# Editing a helical minibinder against the toxin CcdB

The binder in this study covered a largely hydrophobic surface of the toxin CcdB from an unclassified Polynucleobacter. That surface ran from a leucine-rich loop, across two methionines, to a helix and a pair of phenylalanines near the end of the chain. All structures and effects on binding described here were computed, and none was measured.

Target sequence: MARFSIYENTGEHAKNTPFLVDVQTDLLSGLDTRMVIPLRKASLYKKIKLPQDLIPIFSIKGDEFALETPKMAAVPRKILKKEIGSLKSQQHQIITAIDRLFHGF

Starting binder, 76 residues: SNSYSKDFKELLEKYALYITFIYDYVERRLEKHGITDREEIRRVVRSAAGKLAKKGATEEEIEEVVDFLFDAIMNS

Backbone model:
Amino acid sequence: MARFSIYENTGEHAKNTPFLVDVQTDLLSGLDTRMVIPLRKASLYKKIKLPQDLIPIFSIKGDEFALETPKMAAVPRKILKKEIGSLKSQQHQIITAIDRLFHGF
Amino acid sequence: SNSYSKDFKELLEKYALYITFIYDYVERRLEKHGITDREEIRRVVRSAAGKLAKKGATEEEIEEVVDFLFDAIMNS
Repeated sequence: MARFSIYENTGEHAKNTPFLVDVQTDLLSGLDTRMVIPLRKASLYKKIKLPQDLIPIFSIKGDEFALETPKMAAVPRKILKKEIGSLKSQQHQIITAIDRLFHGF
Repeated sequence: SNSYSKDFKELLEKYALYITFIYDYVERRLEKHGITDREEIRRVVRSAAGKLAKKGATEEEIEEVVDFLFDAIMNS
């Protein structure tokens, strides 16, 4: 289980929000929870302008998804079962989005 | 195979979001400014972790987070 891994979302919201991204520091790998950000189908935002520095768009398996940074939440690590990829190579965009969320914390 | 005590694990879980952000911030600051001195590193960690007071952390809890992050940095 590594930071920036992409997992299938198996909950009732999975149709429109099919993936979760693990954003918890690897320093906290011993916890029973992980901080995740949901990935929502970008097509659901059609005529809405998204702030790209807070809600960046990623391509996953040929489709585009919005990182819903404000919906970051803790989930039990045991629900993160099927890893389908990683956004580690694009971590700068994710870290920037988290920084924007916390704005000068 | 070591695990945290129950109380320390609960502290880390309570502030996991902020600890993640604080560690990312500290690492970037240390790298950007070339900070390698042990006492300077601890001061940077304490300054960043001290902001947990805004989220209700006690001074004792903040010091536990400082020790955790400092040890992680010095042993990496």

The binder's first helix made most of the contacts, reaching from target Leu27, Leu28 and Leu31 in the loop to target Phe102 and Phe105. Its second helix also met Phe105, and its third lay against the loop. Each variant was made from the best design so far, the incumbent, and compared with it.

## Asp24His

Asp24His lowered predicted affinity and was not kept. In the binder's first helix, Asp24 had formed a salt bridge with target Arg3. Histidine lacks the negative charge and brings a bulkier ring, but the variant could not be placed reliably on the target, so the cause remained uncertain.

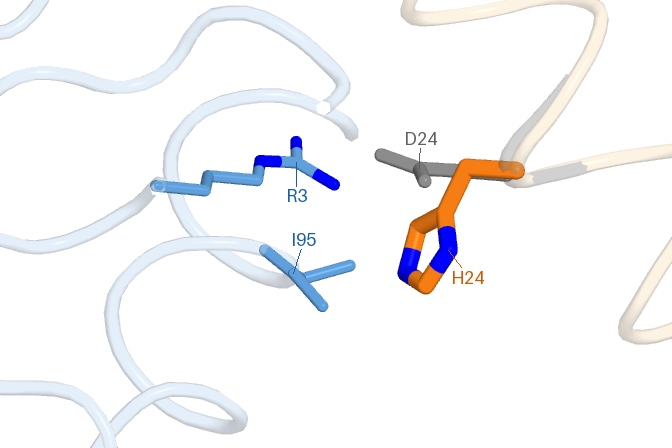
Asp24His laid onto the earlier design's pose, with the old side chain in gray, the new one in orange, and target Arg3 and Ile95 in blue. Only one of the repeated predictions is pictured each time, with dashes for its possible hydrogen bonds; the description keeps to bonds found in a majority of the models.

## Tyr23Trp

Tyr23Trp left computed binding about the same, and the starting design remained the incumbent. Either ring at this first-helix position rested against target Leu27. Binder Tyr4 gained a contact with target Gly30, but neither that nor the larger ring brought an evident advantage.

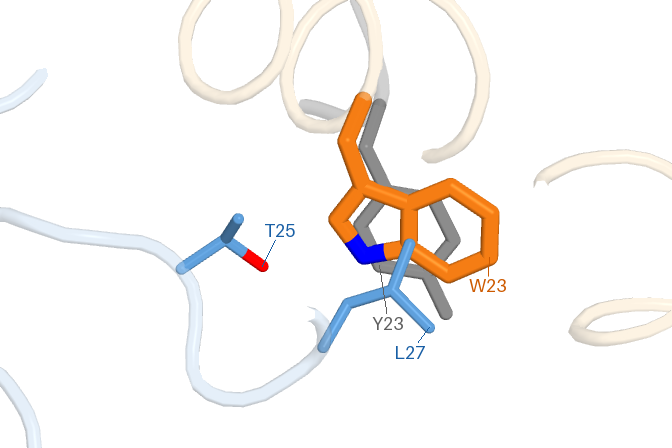
Tyr23Trp beside target Thr25 and Leu27.

## Phe8Lys

Phe8Lys came out roughly level in the prediction and was set aside. Neither side chain at this first-helix position made steady contact with the target, which probably explains why exchanging a hydrophobic ring for a charged chain mattered so little.

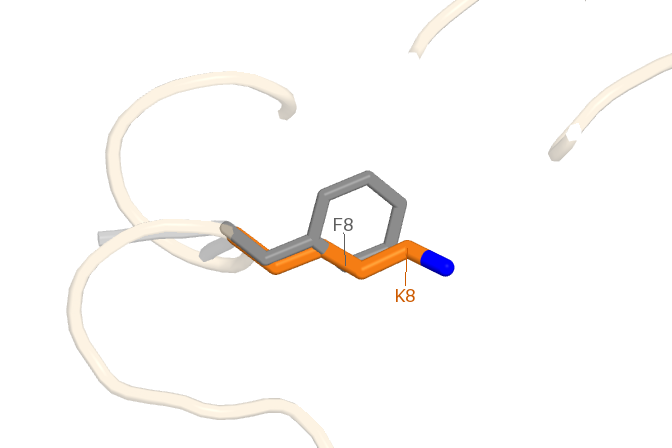
Phe8Lys, with no target residue near enough to be drawn.

## Lys51Met

With Lys51Met, predicted affinity was essentially unchanged, and lysine stayed. From the second helix, Lys51 had touched target Phe105 and hydrogen-bonded to its backbone. Methionine, which cannot donate that bond, lay against target Phe102 instead. Binder Tyr18, Ile22 and Lys55 also lost contact with Phe105, while binder Ala16 reached target Met35. The gains and losses apparently balanced.

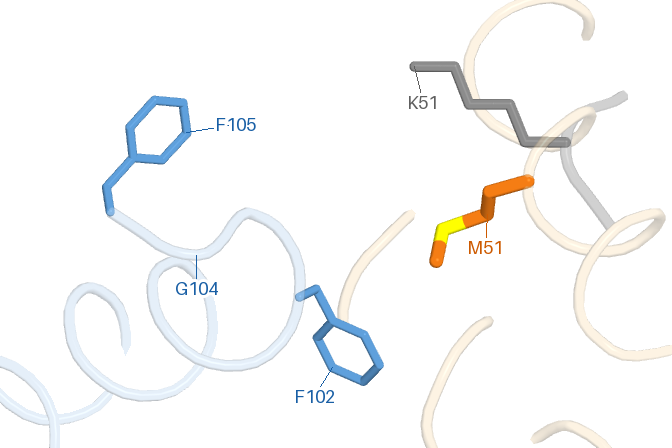
Lys51Met near target Phe102, Gly104 and Phe105.

## Phe21Trp

Phe21Trp made no clear difference to computed binding and was not carried forward. Phe21, in the first helix, had lain against target Asp99, Phe102 and Phe105. Tryptophan kept these neighbors, reached target Ile98 and added a hydrogen bond to Asp99. The extra contacts gave no net benefit, perhaps because accommodating the larger ring had a cost.

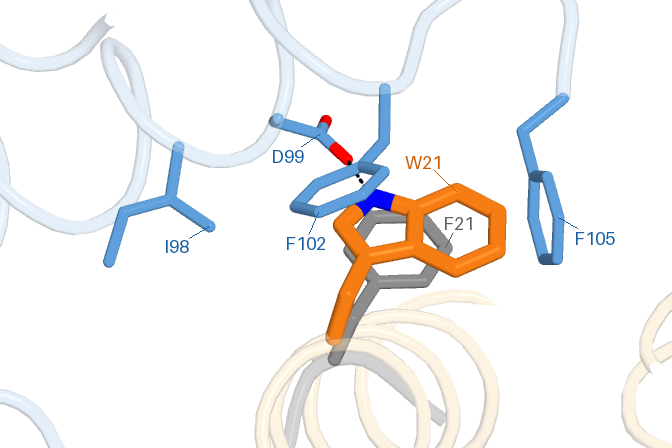
Phe21Trp among target Ile98, Asp99, Phe102 and Phe105.

## Arg28Lys

The prediction put Arg28Lys on a par with the incumbent, so arginine was retained. Both side chains formed a salt bridge from the first helix to target Asp99, suggesting that either positively charged group could serve.

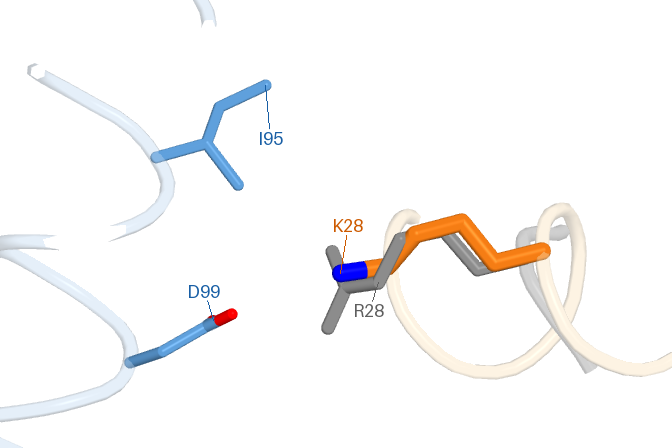
Arg28Lys beside target Ile95 and Asp99.

## Phe21Met

Phe21Met came out far ahead in the prediction and became the incumbent. Methionine preserved the contacts with target Phe102 and Phe105 but exchanged the one with Asp99 for one with Ile98. A flexible nonpolar chain may have fitted this hydrophobic patch better while no longer covering a charged group. Tryptophan had also reached Ile98, so that contact alone was unlikely to explain the gain.

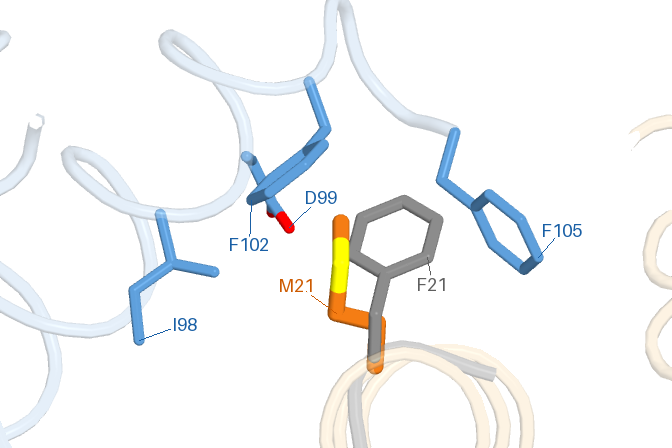
Phe21Met among target Ile98, Asp99, Phe102 and Phe105.

## Ile19Ala

Computed binding went down sharply with Ile19Ala, and the Phe21Met design remained the incumbent. Ile19 had extended from the first helix to target Leu28. The variant gave no dependable model of the complex, but shortening the side chain to a methyl group plausibly left a gap against the target's loop.

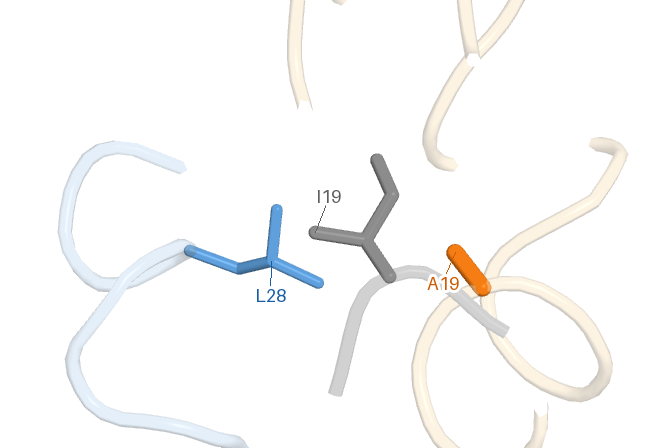
Ile19Ala opposite target Leu28.

## Tyr18Ile

Tyr18Ile was expected to reduce affinity and was dropped. The tyrosine, in the first helix, had spanned target Phe102 and Phe105. Isoleucine reached only Phe105, and binder Lys55 lost its own contact with that residue. A shorter, branched side chain seemed a poor substitute for a flat ring beside these phenylalanines.

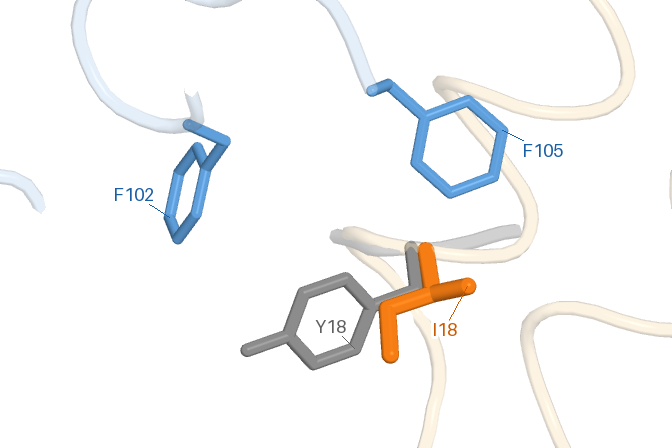
Tyr18Ile beside target Phe102 and Phe105.

## Tyr4Trp

Predicted affinity was higher with Tyr4Trp, which joined Phe21Met in the incumbent. Tyr4, in a loop near the binder's amino terminus, had lacked any steady contact with the target. Tryptophan settled against target Gly30 and Leu31. Because glycine leaves the backbone accessible, the broad indole ring could probably lie close to the loop and extend the covered surface.

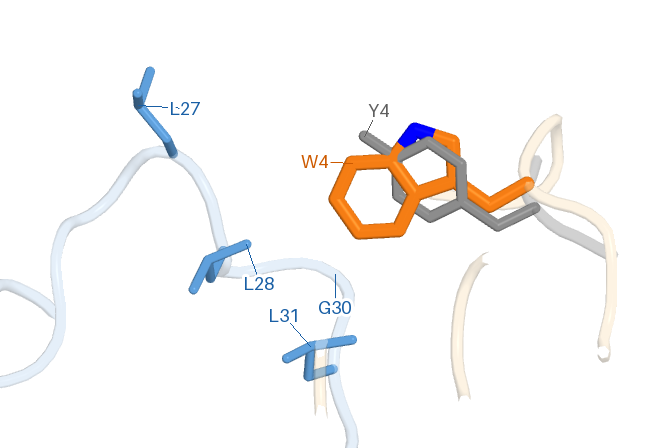
Tyr4Trp with target Leu27, Leu28, Gly30 and Leu31.

## Leu17Pro

Leu17Pro fell far behind in the prediction and was discarded. Leu17 had contacted target Met35, Met72 and Phe102, whereas proline kept only Met35. Binder Thr20 also lost its hydrogen bond to the backbone of target Thr25, although binder Arg28 gained packing against target Asp99. Proline lacks the amide hydrogen needed within a helix, so it may have distorted the first helix as well as removing hydrophobic contact.

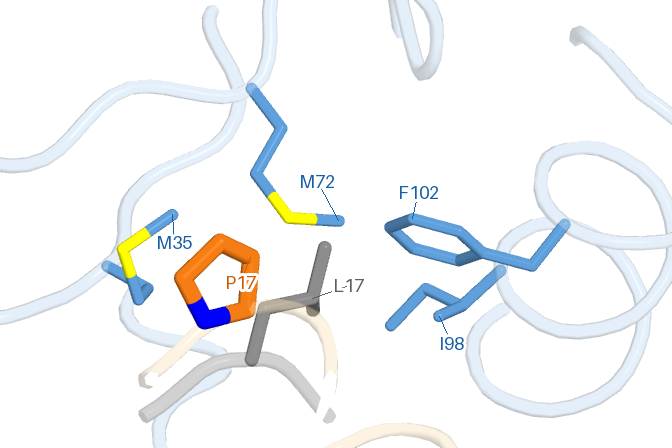
Leu17Pro with target Met35, Met72, Ile98 and Phe102.

## Lys55Phe

Lys55Phe lowered computed binding, and the incumbent stood. Both residues reached from the second helix to target Phe105, so the contacts did not explain the decline. Offering an aromatic partner to a target ring was evidently no guarantee of improvement.

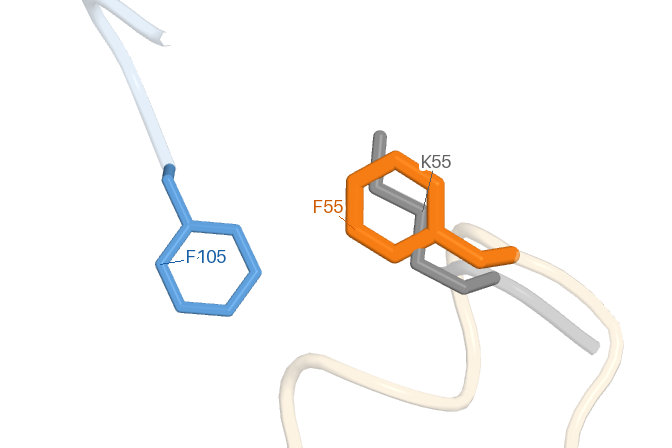
Lys55Phe next to target Phe105.

## Tyr18Phe

Predicted affinity held about steady with Tyr18Phe, which was not adopted. Like tyrosine, phenylalanine touched both target Phe102 and Phe105. Taken with the isoleucine variant, this suggested that the ring was the useful part of binder Tyr18 and the hydroxyl was dispensable.

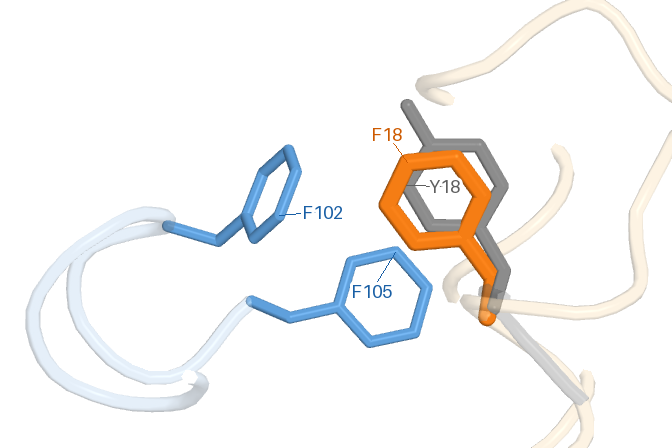
Tyr18Phe beside target Phe102 and Phe105.

## Lys51Tyr

Lys51Tyr came out behind in the prediction and was not retained. Tyrosine contacted target Phe105, as the incumbent's lysine did, but binder Tyr18 lost contact with Phe105 while binder Tyr25 gained it. Since methionine had been tolerated here in the starting design, the rigid ring may have disturbed packing that a flexible chain could accommodate.

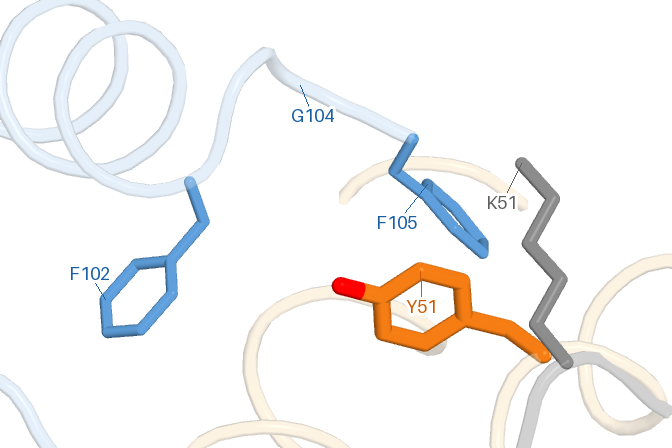
Lys51Tyr near target Phe102, Gly104 and Phe105.

## Ala72Met

Ala72Met was expected to reduce affinity, so alanine stayed. Both side chains touched target Leu27 from the third helix, and methionine found no additional partner. The contacts offered no clear cause, though the site may have had little room for extra bulk.

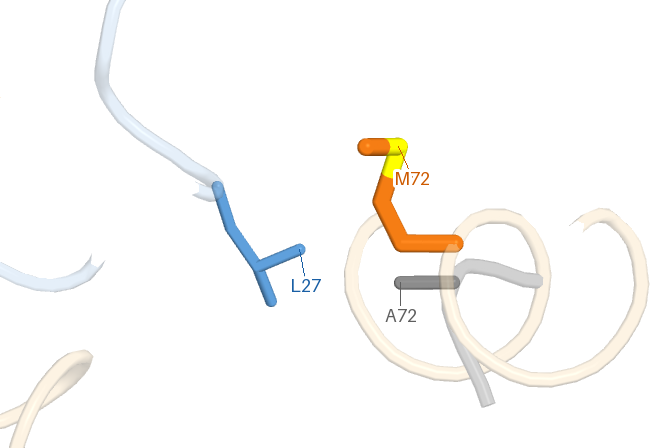
Ala72Met opposite target Leu27.

## Asp24Asn

Computed binding went up with Asp24Asn, and the edit was added to the incumbent. Asparagine gave up the salt bridge to target Arg3, hydrogen-bonded to the backbone of target Ile95 and rested against Ile98. Unlike a carboxylate, its amide can donate a hydrogen bond, which may have suited the target's helix. The larger histidine, tried in the starting design, perhaps lacked the geometry to do likewise.

Other contacts shifted too. Binder Lys9 gained a salt bridge with target Asp32, and binder Met21 reached target Leu101. Binder Thr20 left target Gln24 and the Thr25 backbone for Met72, while binder Leu17 lost target Phe102. The benefit may therefore have come partly from this wider adjustment.

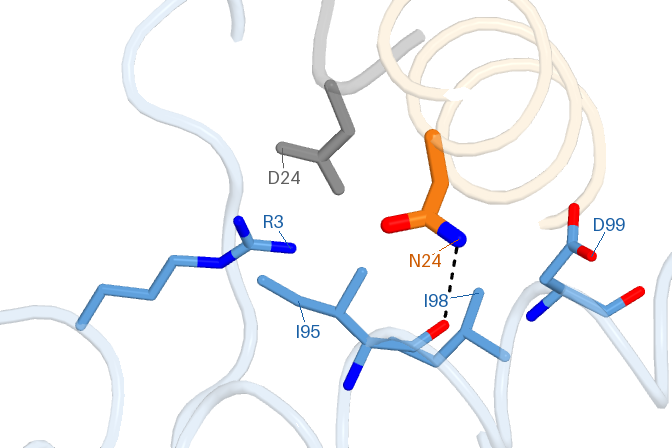
Asp24Asn with target Arg3, Ile95, Ile98 and Asp99.

## Arg28Met

Predicted affinity was much lower with Arg28Met, and the edit was rejected. Binder Arg28 had lain against target Ile95 and Asp99, forming a salt bridge with the latter. The variant's position on the target was too uncertain for its contacts to be read. Lysine had earlier preserved both the bridge and computed binding, so loss of the positive charge was the likely cause.

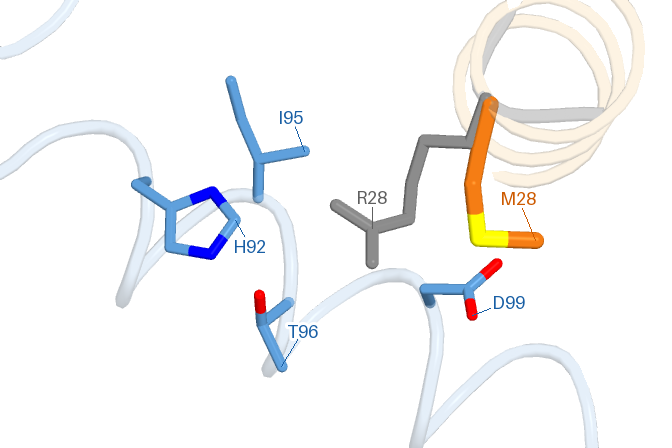
Arg28Met laid onto the earlier design's pose, near target His92, Ile95, Thr96 and Asp99.

## The final design

The best design was Tyr4Trp/Phe21Met/Asp24Asn. It came out far ahead of the starting binder in the prediction, and its interface was modelled with confidence.

Final sequence: SNSWSKDFKELLEKYALYITMIYNYVERRLEKHGITDREEIRRVVRSAAGKLAKKGATEEEIEEVVDFLFDAIMNS

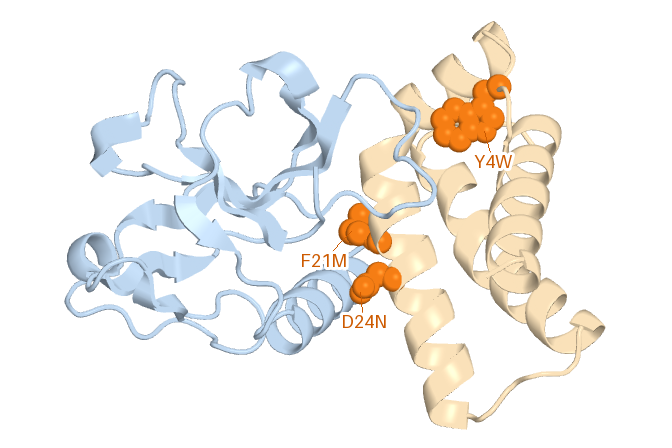
The final complex, with the target in pale blue, the binder in pale orange and the side chains of Tyr4Trp/Phe21Met/Asp24Asn as orange spheres.

## What CcdB wants from a binder

The predictions favored hydrophobic cover across the whole site. At the target's loop from Leu27 to Leu31, this came from binder Leu12, Ile19, Tyr23, Phe68 and Leu69, extended by a broad tryptophan ring at position 4. In the middle, binder Leu17 spanned target Met35 and Met72. Around target Leu101, Phe102 and Phe105, flexible methionine was preferred at binder position 21, with an aromatic ring at 18 and the lysines at 51 and 55 alongside.

Along the target's helix, the predictions favored two polar groups on the binder: a neutral amide at 24 for the backbone of target Ile95, and a positive charge at 28 for target Asp99.

The binder edits most strongly disfavored were trimming Ile19 to alanine, placing proline at 17 and exchanging the charge at 28 for methionine. Isoleucine at 18, histidine at 24, tyrosine at 51, phenylalanine at 55 and methionine at 72 also lowered predicted affinity. Added bulk helped only at position 4, where it reached further onto the target's loop; within the existing interface, shape and chemical fit appeared to matter more than size.